# Editing a nanobody against a helical site on a Flavobacterium DUF3347 protein

A helical surface that mixes greasy and charged side chains poses a chemical problem. A binder must cover the nonpolar patches without stripping water from nearby charges that it cannot pair. The site examined here, on a DUF3347 domain-containing protein from Flavobacterium, was of this kind, and the binder was a 115-residue nanobody (VHH). All structures and outcomes below were computed, and none rests on a binding measurement.

Target sequence, possibly a single domain of the protein: MKKLLFVFVLSLFCLNAKSQDILDVLTKEVCSCVNEKKEALKSSAAEQMQMQLGLCIVSSYSNHEKEVTAKYGDIMETEGAMEKLGSDVGMKMVGICPDLLMMFADMDAAEAEAEESPVLTMEGKIVEIKSEQFLTVIVKDNSGRNHTLLLLTFFEDSNLLIENKLKKNDKVSVQYWEQEFYDPKAKDFRYYKGIQGIKKI

Starting nanobody: QVQLQESGGGLVQAGGSLRLSCAVSGIDDDDFMVYWYRQAPGKQRELVAIIIDEHENIYADSAKGRFTISRDNTKNTVYLQMDNLKPEDTAVYYCNARDFLTQYWGQGTQVTVSS

Here is the predicted structure of the unmutated complex.
Amino acid sequence: MKKLLFVFVLSLFCLNAKSQDILDVLTKEVCSCVNEKKEALKSSAAEQMQMQLGLCIVSSYSNHEKEVTAKYGDIMETEGAMEKLGSDVGMKMVGICPDLLMMFADMDAAEAEAEESPVLTMEGKIVEIKSEQFLTVIVKDNSGRNHTLLLLTFFEDSNLLIENKLKKNDKVSVQYWEQEFYDPKAKDFRYYKGIQGIKKI
Amino acid sequence: QVQLQESGGGLVQAGGSLRLSCAVSGIDDDDFMVYWYRQAPGKQRELVAIIIDEHENIYADSAKGRFTISRDNTKNTVYLQMDNLKPEDTAVYYCNARDFLTQYWGQGTQVTVSS
Repeated sequence: MKKLLFVFVLSLFCLNAKSQDILDVLTKEVCSCVNEKKEALKSSAAEQMQMQLGLCIVSSYSNHEKEVTAKYGDIMETEGAMEKLGSDVGMKMVGICPDLLMMFADMDAAEAEAEESPVLTMEGKIVEIKSEQFLTVIVKDNSGRNHTLLLLTFFEDSNLLIENKLKKNDKVSVQYWEQEFYDPKAKDFRYYKGIQGIKKI
Repeated sequence: QVQLQESGGGLVQAGGSLRLSCAVSGIDDDDFMVYWYRQAPGKQRELVAIIIDEHENIYADSAKGRFTISRDNTKNTVYLQMDNLKPEDTAVYYCNARDFLTQYWGQGTQVTVSS
């Protein structure tokens, strides 16, 4: 009776022992590999970051080639297998190393931000406000040059323009960007200024 | 071609609620993660939340307890429910879809919270 119970208890321990899923193993190794490189990665361009992440995945794969091939097929010969492996590892990082995933997300946001057109600032007096196809503000800057600025997008203080709270001769500080658009009337590309912010000064 | 379209932004009083939508087209499966970011005037774009599926998600500290990310795979749409909104939540909100190393950005939707 006691020997049979002891054997049964040992069998329960063996039945409860589960081999670690290969995807969990790979993701833990990738998390460790990336963590060792994280300070260098923070100063890198996104292309360099993606290359280092890819190298960590390949290194982990090479340690477990048999098990990975069983799950995904031959990574080099199976169409889409490398992309599927990378996607699955990326998704598993949510549970295993979320702080590293968030670091990559922040780096991706910073890169997208850096690719946007710069925001410029001018000060001057309103010469005219026109409401045609777009609401248009003409501002004379401090050097006496006139600038045509368009209300093209919503911003926090856009109600000053939409609700007619600004008038001719008001002194303003305007944040704007310049972008080239095709102008069908001119049959050419021209630069336009879009208002990003405005305040009375 | 992959396209993301945000909607549901607008003007709301402090303490109010908004629900943002990100419609994803051009991806044939559900093996992509969706990220919500926001960018306030003069600040860096910051992560708000990540969703893989209806049960696995991550929130930035500023969003925890007030925002809920969710996903409807039948519509290929991700939602950001924003409750108890504060003036500091005023920003352009962007969705981003990530398919392995490739990512796609939406154009953004403005959220303005008045005091």

Residues are numbered sequentially along each chain, not by an antibody scheme. Each step edited the best design so far, called the reference, and was compared with it. The first reference was the starting nanobody, which could not be placed reliably on the target.

## Step 1: Ile52Thr

Ile52Thr improved predicted binding greatly. The nanobody now took a defined position, with its CDR2 residue Thr52 resting against target Met91 and Val94. Threonine keeps isoleucine's branched shape but is smaller and more polar, which may have suited the edge of a nonpolar patch. With no reliable earlier pose to compare, that explanation remained tentative. This design became the reference.

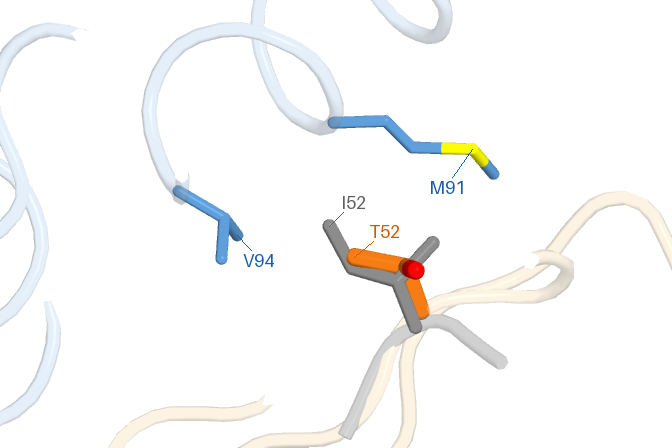
Ile52Thr beside target Met91 and Val94, with the old side chain in gray, the new one in orange and target residues in blue. Throughout, dashed lines are the polar contacts of just the one model drawn; a bond that most other predictions lack is treated as absent in the text.

## Step 2: Tyr59Phe and Arg98Ser

Together, Tyr59Phe and Arg98Ser reduced predicted binding sharply, and the pose became uncertain. Binder Tyr59 in CDR2 had only grazed target Met102, whereas Arg98 in CDR3 had lain against target Asp108 and formed a salt bridge with it. Serine is short and uncharged, so losing that bridge was the likelier cause, although the edits were not separated. Neither was kept.

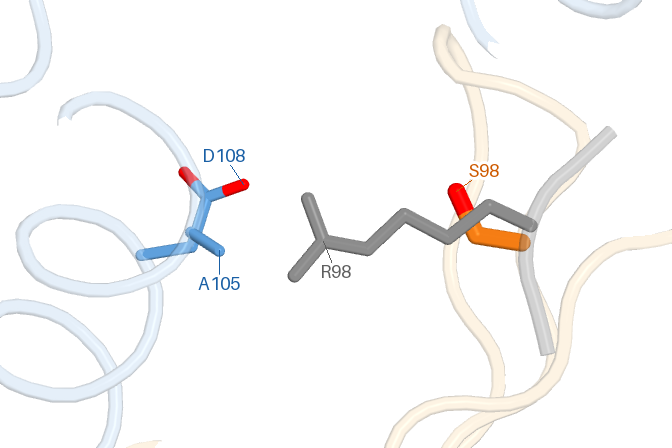
Arg98Ser with target Ala105 and Asp108.

## Step 3: Met33Asp and Asn57Thr

The pairing of Met33Asp with Asn57Thr was expected to hurt badly, and it left no dependable pose. Binder Met33 in CDR1 had leaned on target Met91, while Asn57 in CDR2 had just brushed target Val94. A carboxylate is costly to bury against methionine, which made position 33 a plausible but unproven culprit. The reference stood.

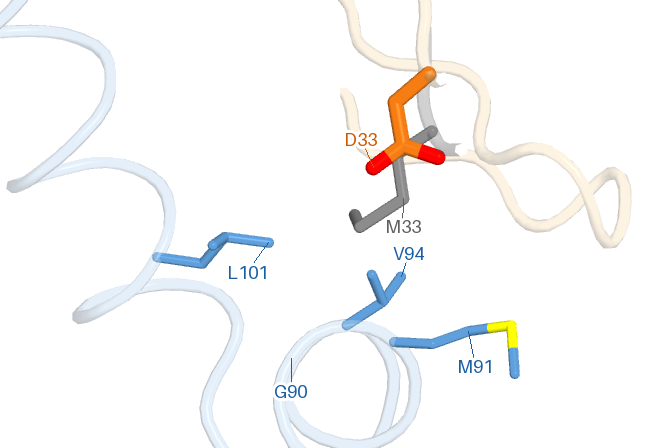
Met33Asp among target Gly90, Met91, Val94 and Leu101.

## Step 4: Arg98Lys

With Arg98Lys, predicted binding was improved. Like arginine, the binder's lysine lay against target Asp108 and formed a salt bridge with it, so the contacts did not explain the gain. Its slimmer tip may simply have fitted more easily. Lys98 was carried forward.

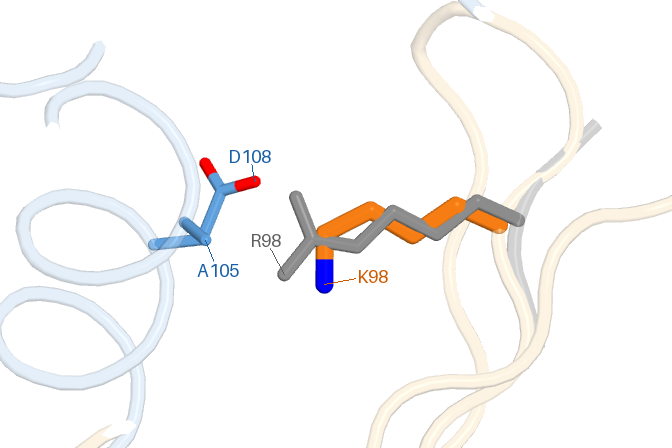
Arg98Lys near target Ala105 and Asp108.

## Step 5: His55Tyr

His55Tyr reduced predicted binding. Binder His55 in CDR2 had made no lasting contact, whereas tyrosine reached target Met91, Lys92 and Val94 and hydrogen-bonded to Lys92. These additions did not account for the decline, though seating the larger ring may have strained the loop. Histidine was retained.

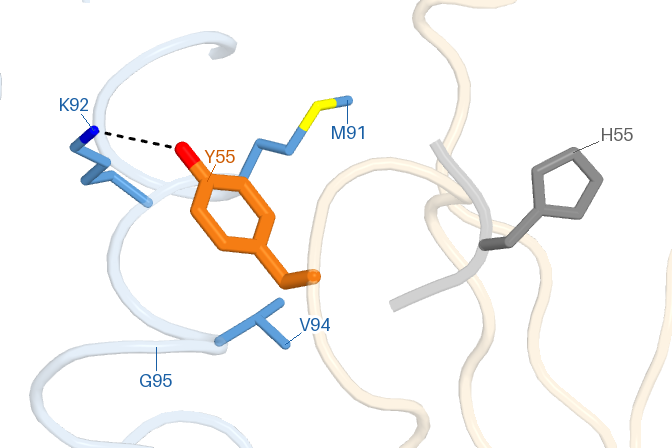
His55Tyr with target Met91, Lys92, Val94 and Gly95, the old binder overlaid on the new pose.

## Step 6: Ile58Leu and Asp99Ile

Combining Ile58Leu and Asp99Ile was expected to help. In CDR2, binder Leu58 covered the same nonpolar target residues as isoleucine had: Val94, Pro98 and Met102. In CDR3, position 99 exchanged a hydrogen bond to target Ser87 for packing against target Glu83. Removing a negative charge near that glutamate may have been useful, but the gain could not be assigned to either edit. Both entered the reference.

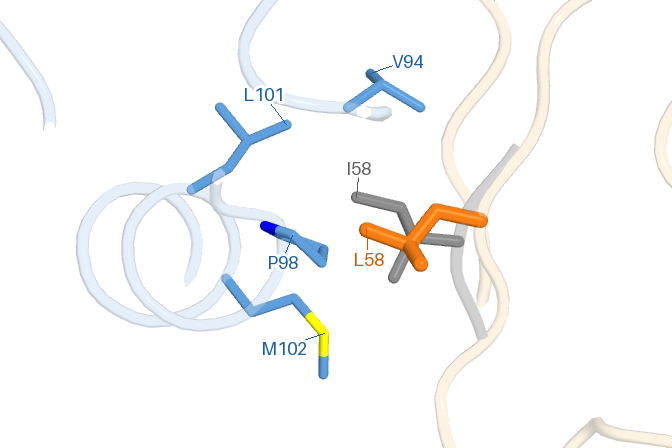
Ile58Leu against target Val94, Pro98, Leu101 and Met102.

## Step 7: His55Tyr and Ile99Lys

Predicted binding fell with His55Tyr and Ile99Lys. Binder Tyr55 hydrogen-bonded to target Lys92 and touched Lys92, Val94 and Gly95. Binder Lys99 lay against target Glu83, as isoleucine had, without forming a salt bridge. The backbone of binder Asp31 gained a hydrogen bond to target Ser87, but binder Thr52 and Asp53 left target Met91, and binder Gln103 left target Asp108. Because His55Tyr had already been unfavorable alone, the lysine's own effect was unclear. Both edits were dropped.

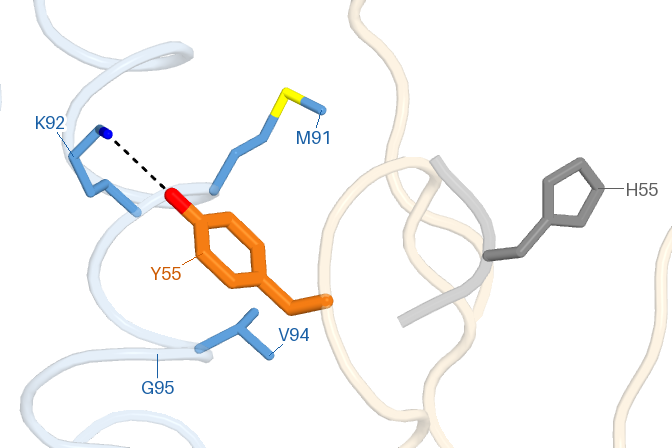
His55Tyr near target Met91, Lys92, Val94 and Gly95, with the old binder laid onto the new pose.

## Step 8: Tyr35Lys

Tyr35Lys was expected to hurt. In CDR1, binder Tyr35 had covered target Ala105. Lysine gave that up for a salt bridge to target Asp108, and binder Met33 gained contact with target Leu101. Asp108 already had binder Lys98 as a partner in the reference, so another positive charge probably repaid little of the lost ring packing. Tyrosine stayed.

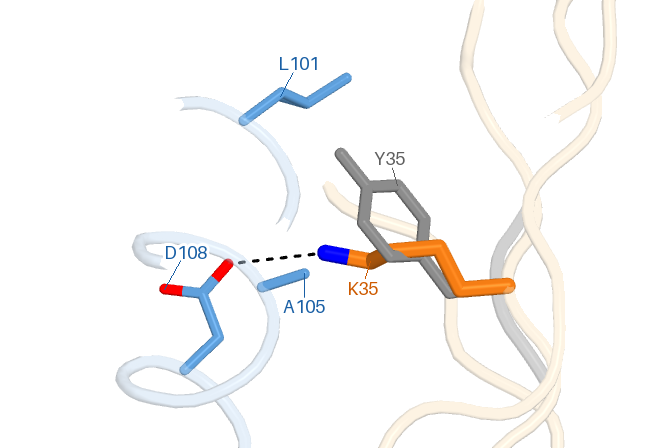
Tyr35Lys with target Leu101, Ala105 and Asp108.

## Step 9: Thr102Ser

Thr102Ser lowered predicted binding. Binder Thr102 in CDR3 had only skimmed target Glu83, and serine held no persistent contact. The neighboring binder Leu101 also lost its packing on target Gln50, suggesting that threonine's methyl group helped to shape the loop. The edit was set aside.

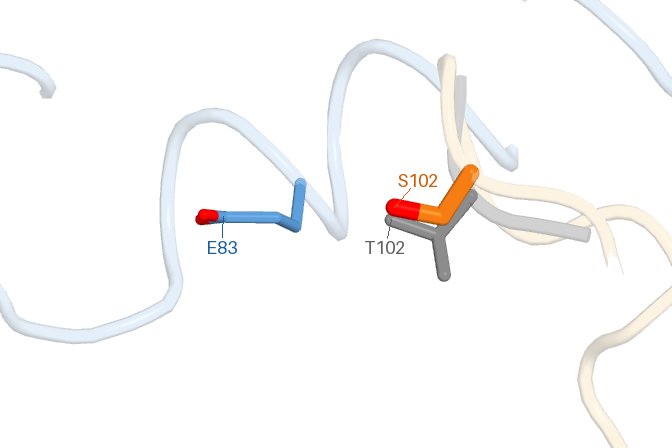
Thr102Ser near target Glu83.

## Step 10: His55Tyr and Leu101Phe

A large drop in predicted binding followed His55Tyr and Leu101Phe. Binder Tyr55 again lay on target Met91, Lys92 and Val94. In CDR3, Phe101 kept leucine's contact with target Gln50 and extended to target Leu53 and Gly54, while the backbone of binder Phe100 gained a hydrogen bond to target Ser87.

However, binder Phe100 lost target Ile57, binder Ile50 lost target Leu101, and binder Asp53 lost target Met91. The two larger rings may have displaced established packing, though phenylalanine was never tested alone. The reference did not change.

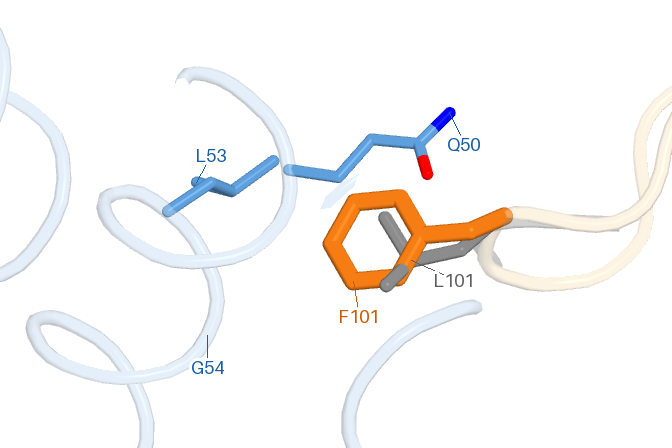
Leu101Phe beside target Gln50, Leu53 and Gly54.

## Step 11: His55Tyr and Lys98Arg

His55Tyr with Lys98Arg was expected to hurt severely. Binder Arg98 preserved the packing and salt bridge at target Asp108, and Tyr55 met target Met91, Lys92 and Val94, hydrogen-bonding to Lys92. Meanwhile, binder Thr52 came away from target Val94 and binder Asp53 from target Met91. The result agreed with the earlier single edits, which had favored His55 and Lys98, and both residues remained.

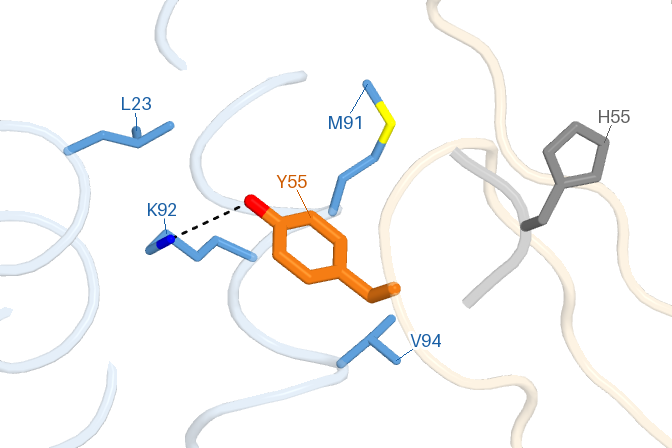
His55Tyr with target Leu23, Met91, Lys92 and Val94, the old binder superimposed on the new pose.

## Step 12: Ile99Leu

Predicted binding was reduced by Ile99Leu. Both binder side chains rested on target Glu83, so the contacts offered no explanation. Isoleucine branches closer to the backbone and may have held CDR3 in a more suitable shape. It was kept.

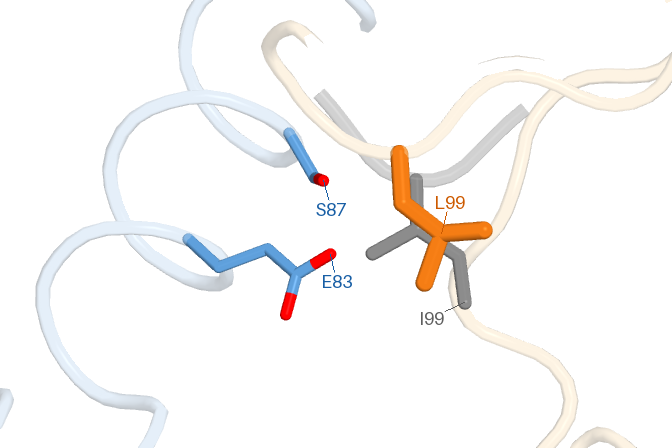
Ile99Leu near target Glu83 and Ser87.

## Step 13: Asp53Gly

Asp53Gly weakened predicted binding. Binder Asp53 in CDR2 had sat against target Met91, which glycine scarcely reached, and binder Gln103 lost contact with target Asp108. Removing the side chain probably both uncovered the methionine and loosened the loop. The edit was not adopted.

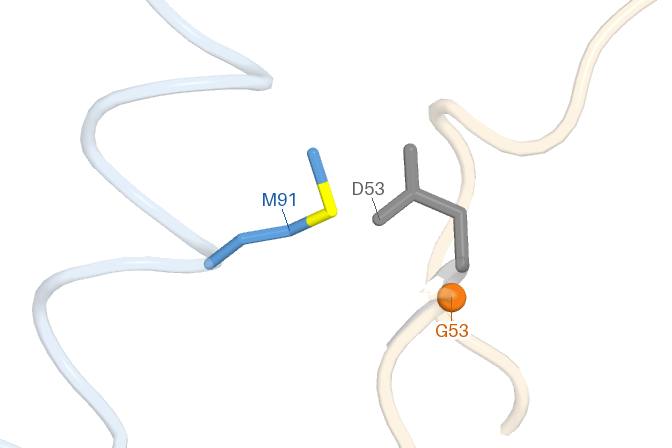
Asp53Gly beside target Met91.

## Step 14: Tyr35Phe

Tyr35Phe left predicted binding essentially unchanged. The binder's phenylalanine covered target Ala105 just as tyrosine had. Taken with the lysine result, this suggested that the ring mattered and the hydroxyl was dispensable. The reference kept Tyr35.

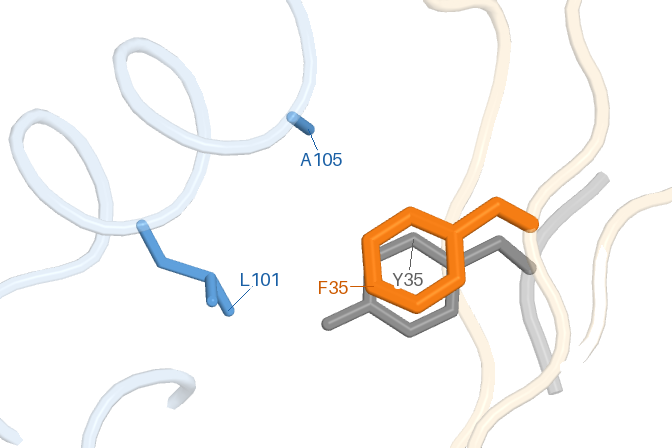
Tyr35Phe with target Leu101 and Ala105.

## Step 15: Met33Trp

Met33Trp cut predicted binding substantially. Binder Met33 had lain on target Gly90 and Met91, and tryptophan additionally reached target Val94 and Leu101. Binder Glu54 and Glu56 gained contact with target Met91 and Val94, respectively, and the backbone of binder Leu47 hydrogen-bonded to target Asp106.

In exchange, binder Thr52 lost target Val94, binder Ile50 lost target Leu101, and the salt bridge from binder Asp31 to target Lys84 broke. The bulky indole appeared to take over its neighbors' partners and shift the interface. Methionine was retained.

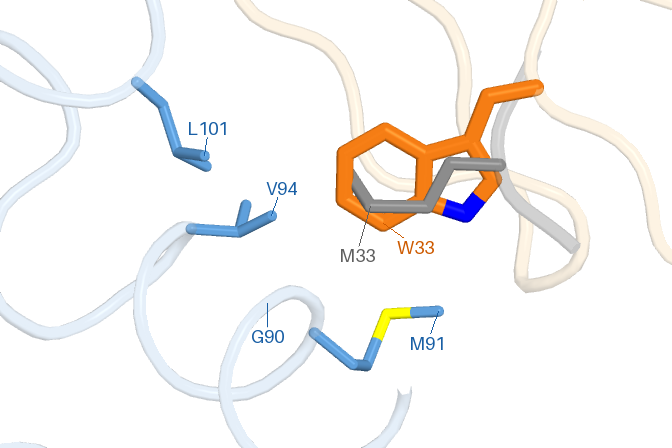
Met33Trp among target Gly90, Met91, Val94 and Leu101.

## Step 16: His55Tyr and Thr102Ser

When His55Tyr and Thr102Ser were combined, predicted binding was greatly reduced. Binder Tyr55 again touched target Met91, Lys92 and Val94, with a hydrogen bond to Lys92, while Ser102 lost threonine's light contact with target Glu83. Binder Thr52 parted from target Val94, and binder Asp53 from target Met91. Each edit had been unfavorable alone, and their costs appeared to accumulate. Neither was carried forward.

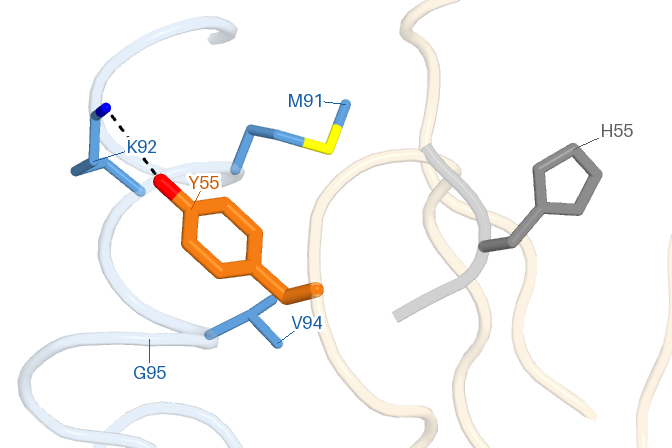
His55Tyr beside target Met91, Lys92, Val94 and Gly95, with the old binder overlaid on the new pose.

## The final design

The best design came from step 6 and carried Ile52Thr, Ile58Leu, Arg98Lys and Asp99Ile. Its predicted binding was greatly improved over the start, and its interface was modelled with confidence.

Final nanobody: QVQLQESGGGLVQAGGSLRLSCAVSGIDDDDFMVYWYRQAPGKQRELVAIITDEHENLYADSAKGRFTISRDNTKNTVYLQMDNLKPEDTAVYYCNAKIFLTQYWGQGTQVTVSS

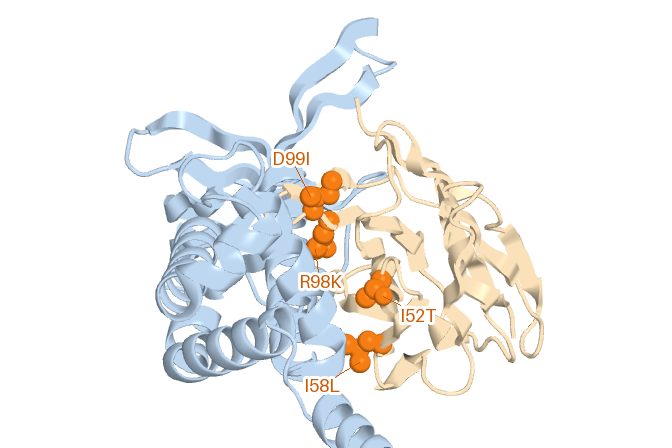
The whole final complex, with the target in pale blue, the binder in pale orange and the side chains that differ from the start as orange spheres.

## What the predictions favor at this site

The predictions favored covering the target's nonpolar stretch from Gly90 to Ala105 with side chains of mostly moderate size. Binder Met33 lay on target Gly90 and Met91, Thr52 on Met91 and Val94, and Asp53 on Met91. Binder Leu58 covered target Val94, Pro98 and Met102, and binder Ile50 met target Leu101. Over target Ala105, binder position 35 accepted either tyrosine or phenylalanine.

In CDR3, the favored partner for target Asp108 was a positive charge at binder position 98, with lysine ahead of arginine. The β-branched binder residues Ile99 and Thr102 were preferred to leucine and serine, respectively. Between them, binder Phe100 lay against target Ile57, Met82, Glu83 and Gly86, and binder Leu101 against target Gln50.

Other contacts were present but never varied directly. Binder Asp31 paired with target Lys84, despite lying near the like-charged target Asp88. The binder's framework residues Tyr37, Leu47 and Trp105 packed along the target from Met102 to Ala112, while binder Gln39 hydrogen-bonded to target Glu113 and binder Arg45 formed a salt bridge with target Glu116.

The predictions argued against tryptophan at binder position 33, lysine at 35, glycine at 53 and tyrosine at 55. Asp33, Ser98 and Phe101 were also suspect, though each appeared only alongside another edit. Overall, the models favored preserving the existing fit over adding contacts with larger rings, which often came at the expense of other packing.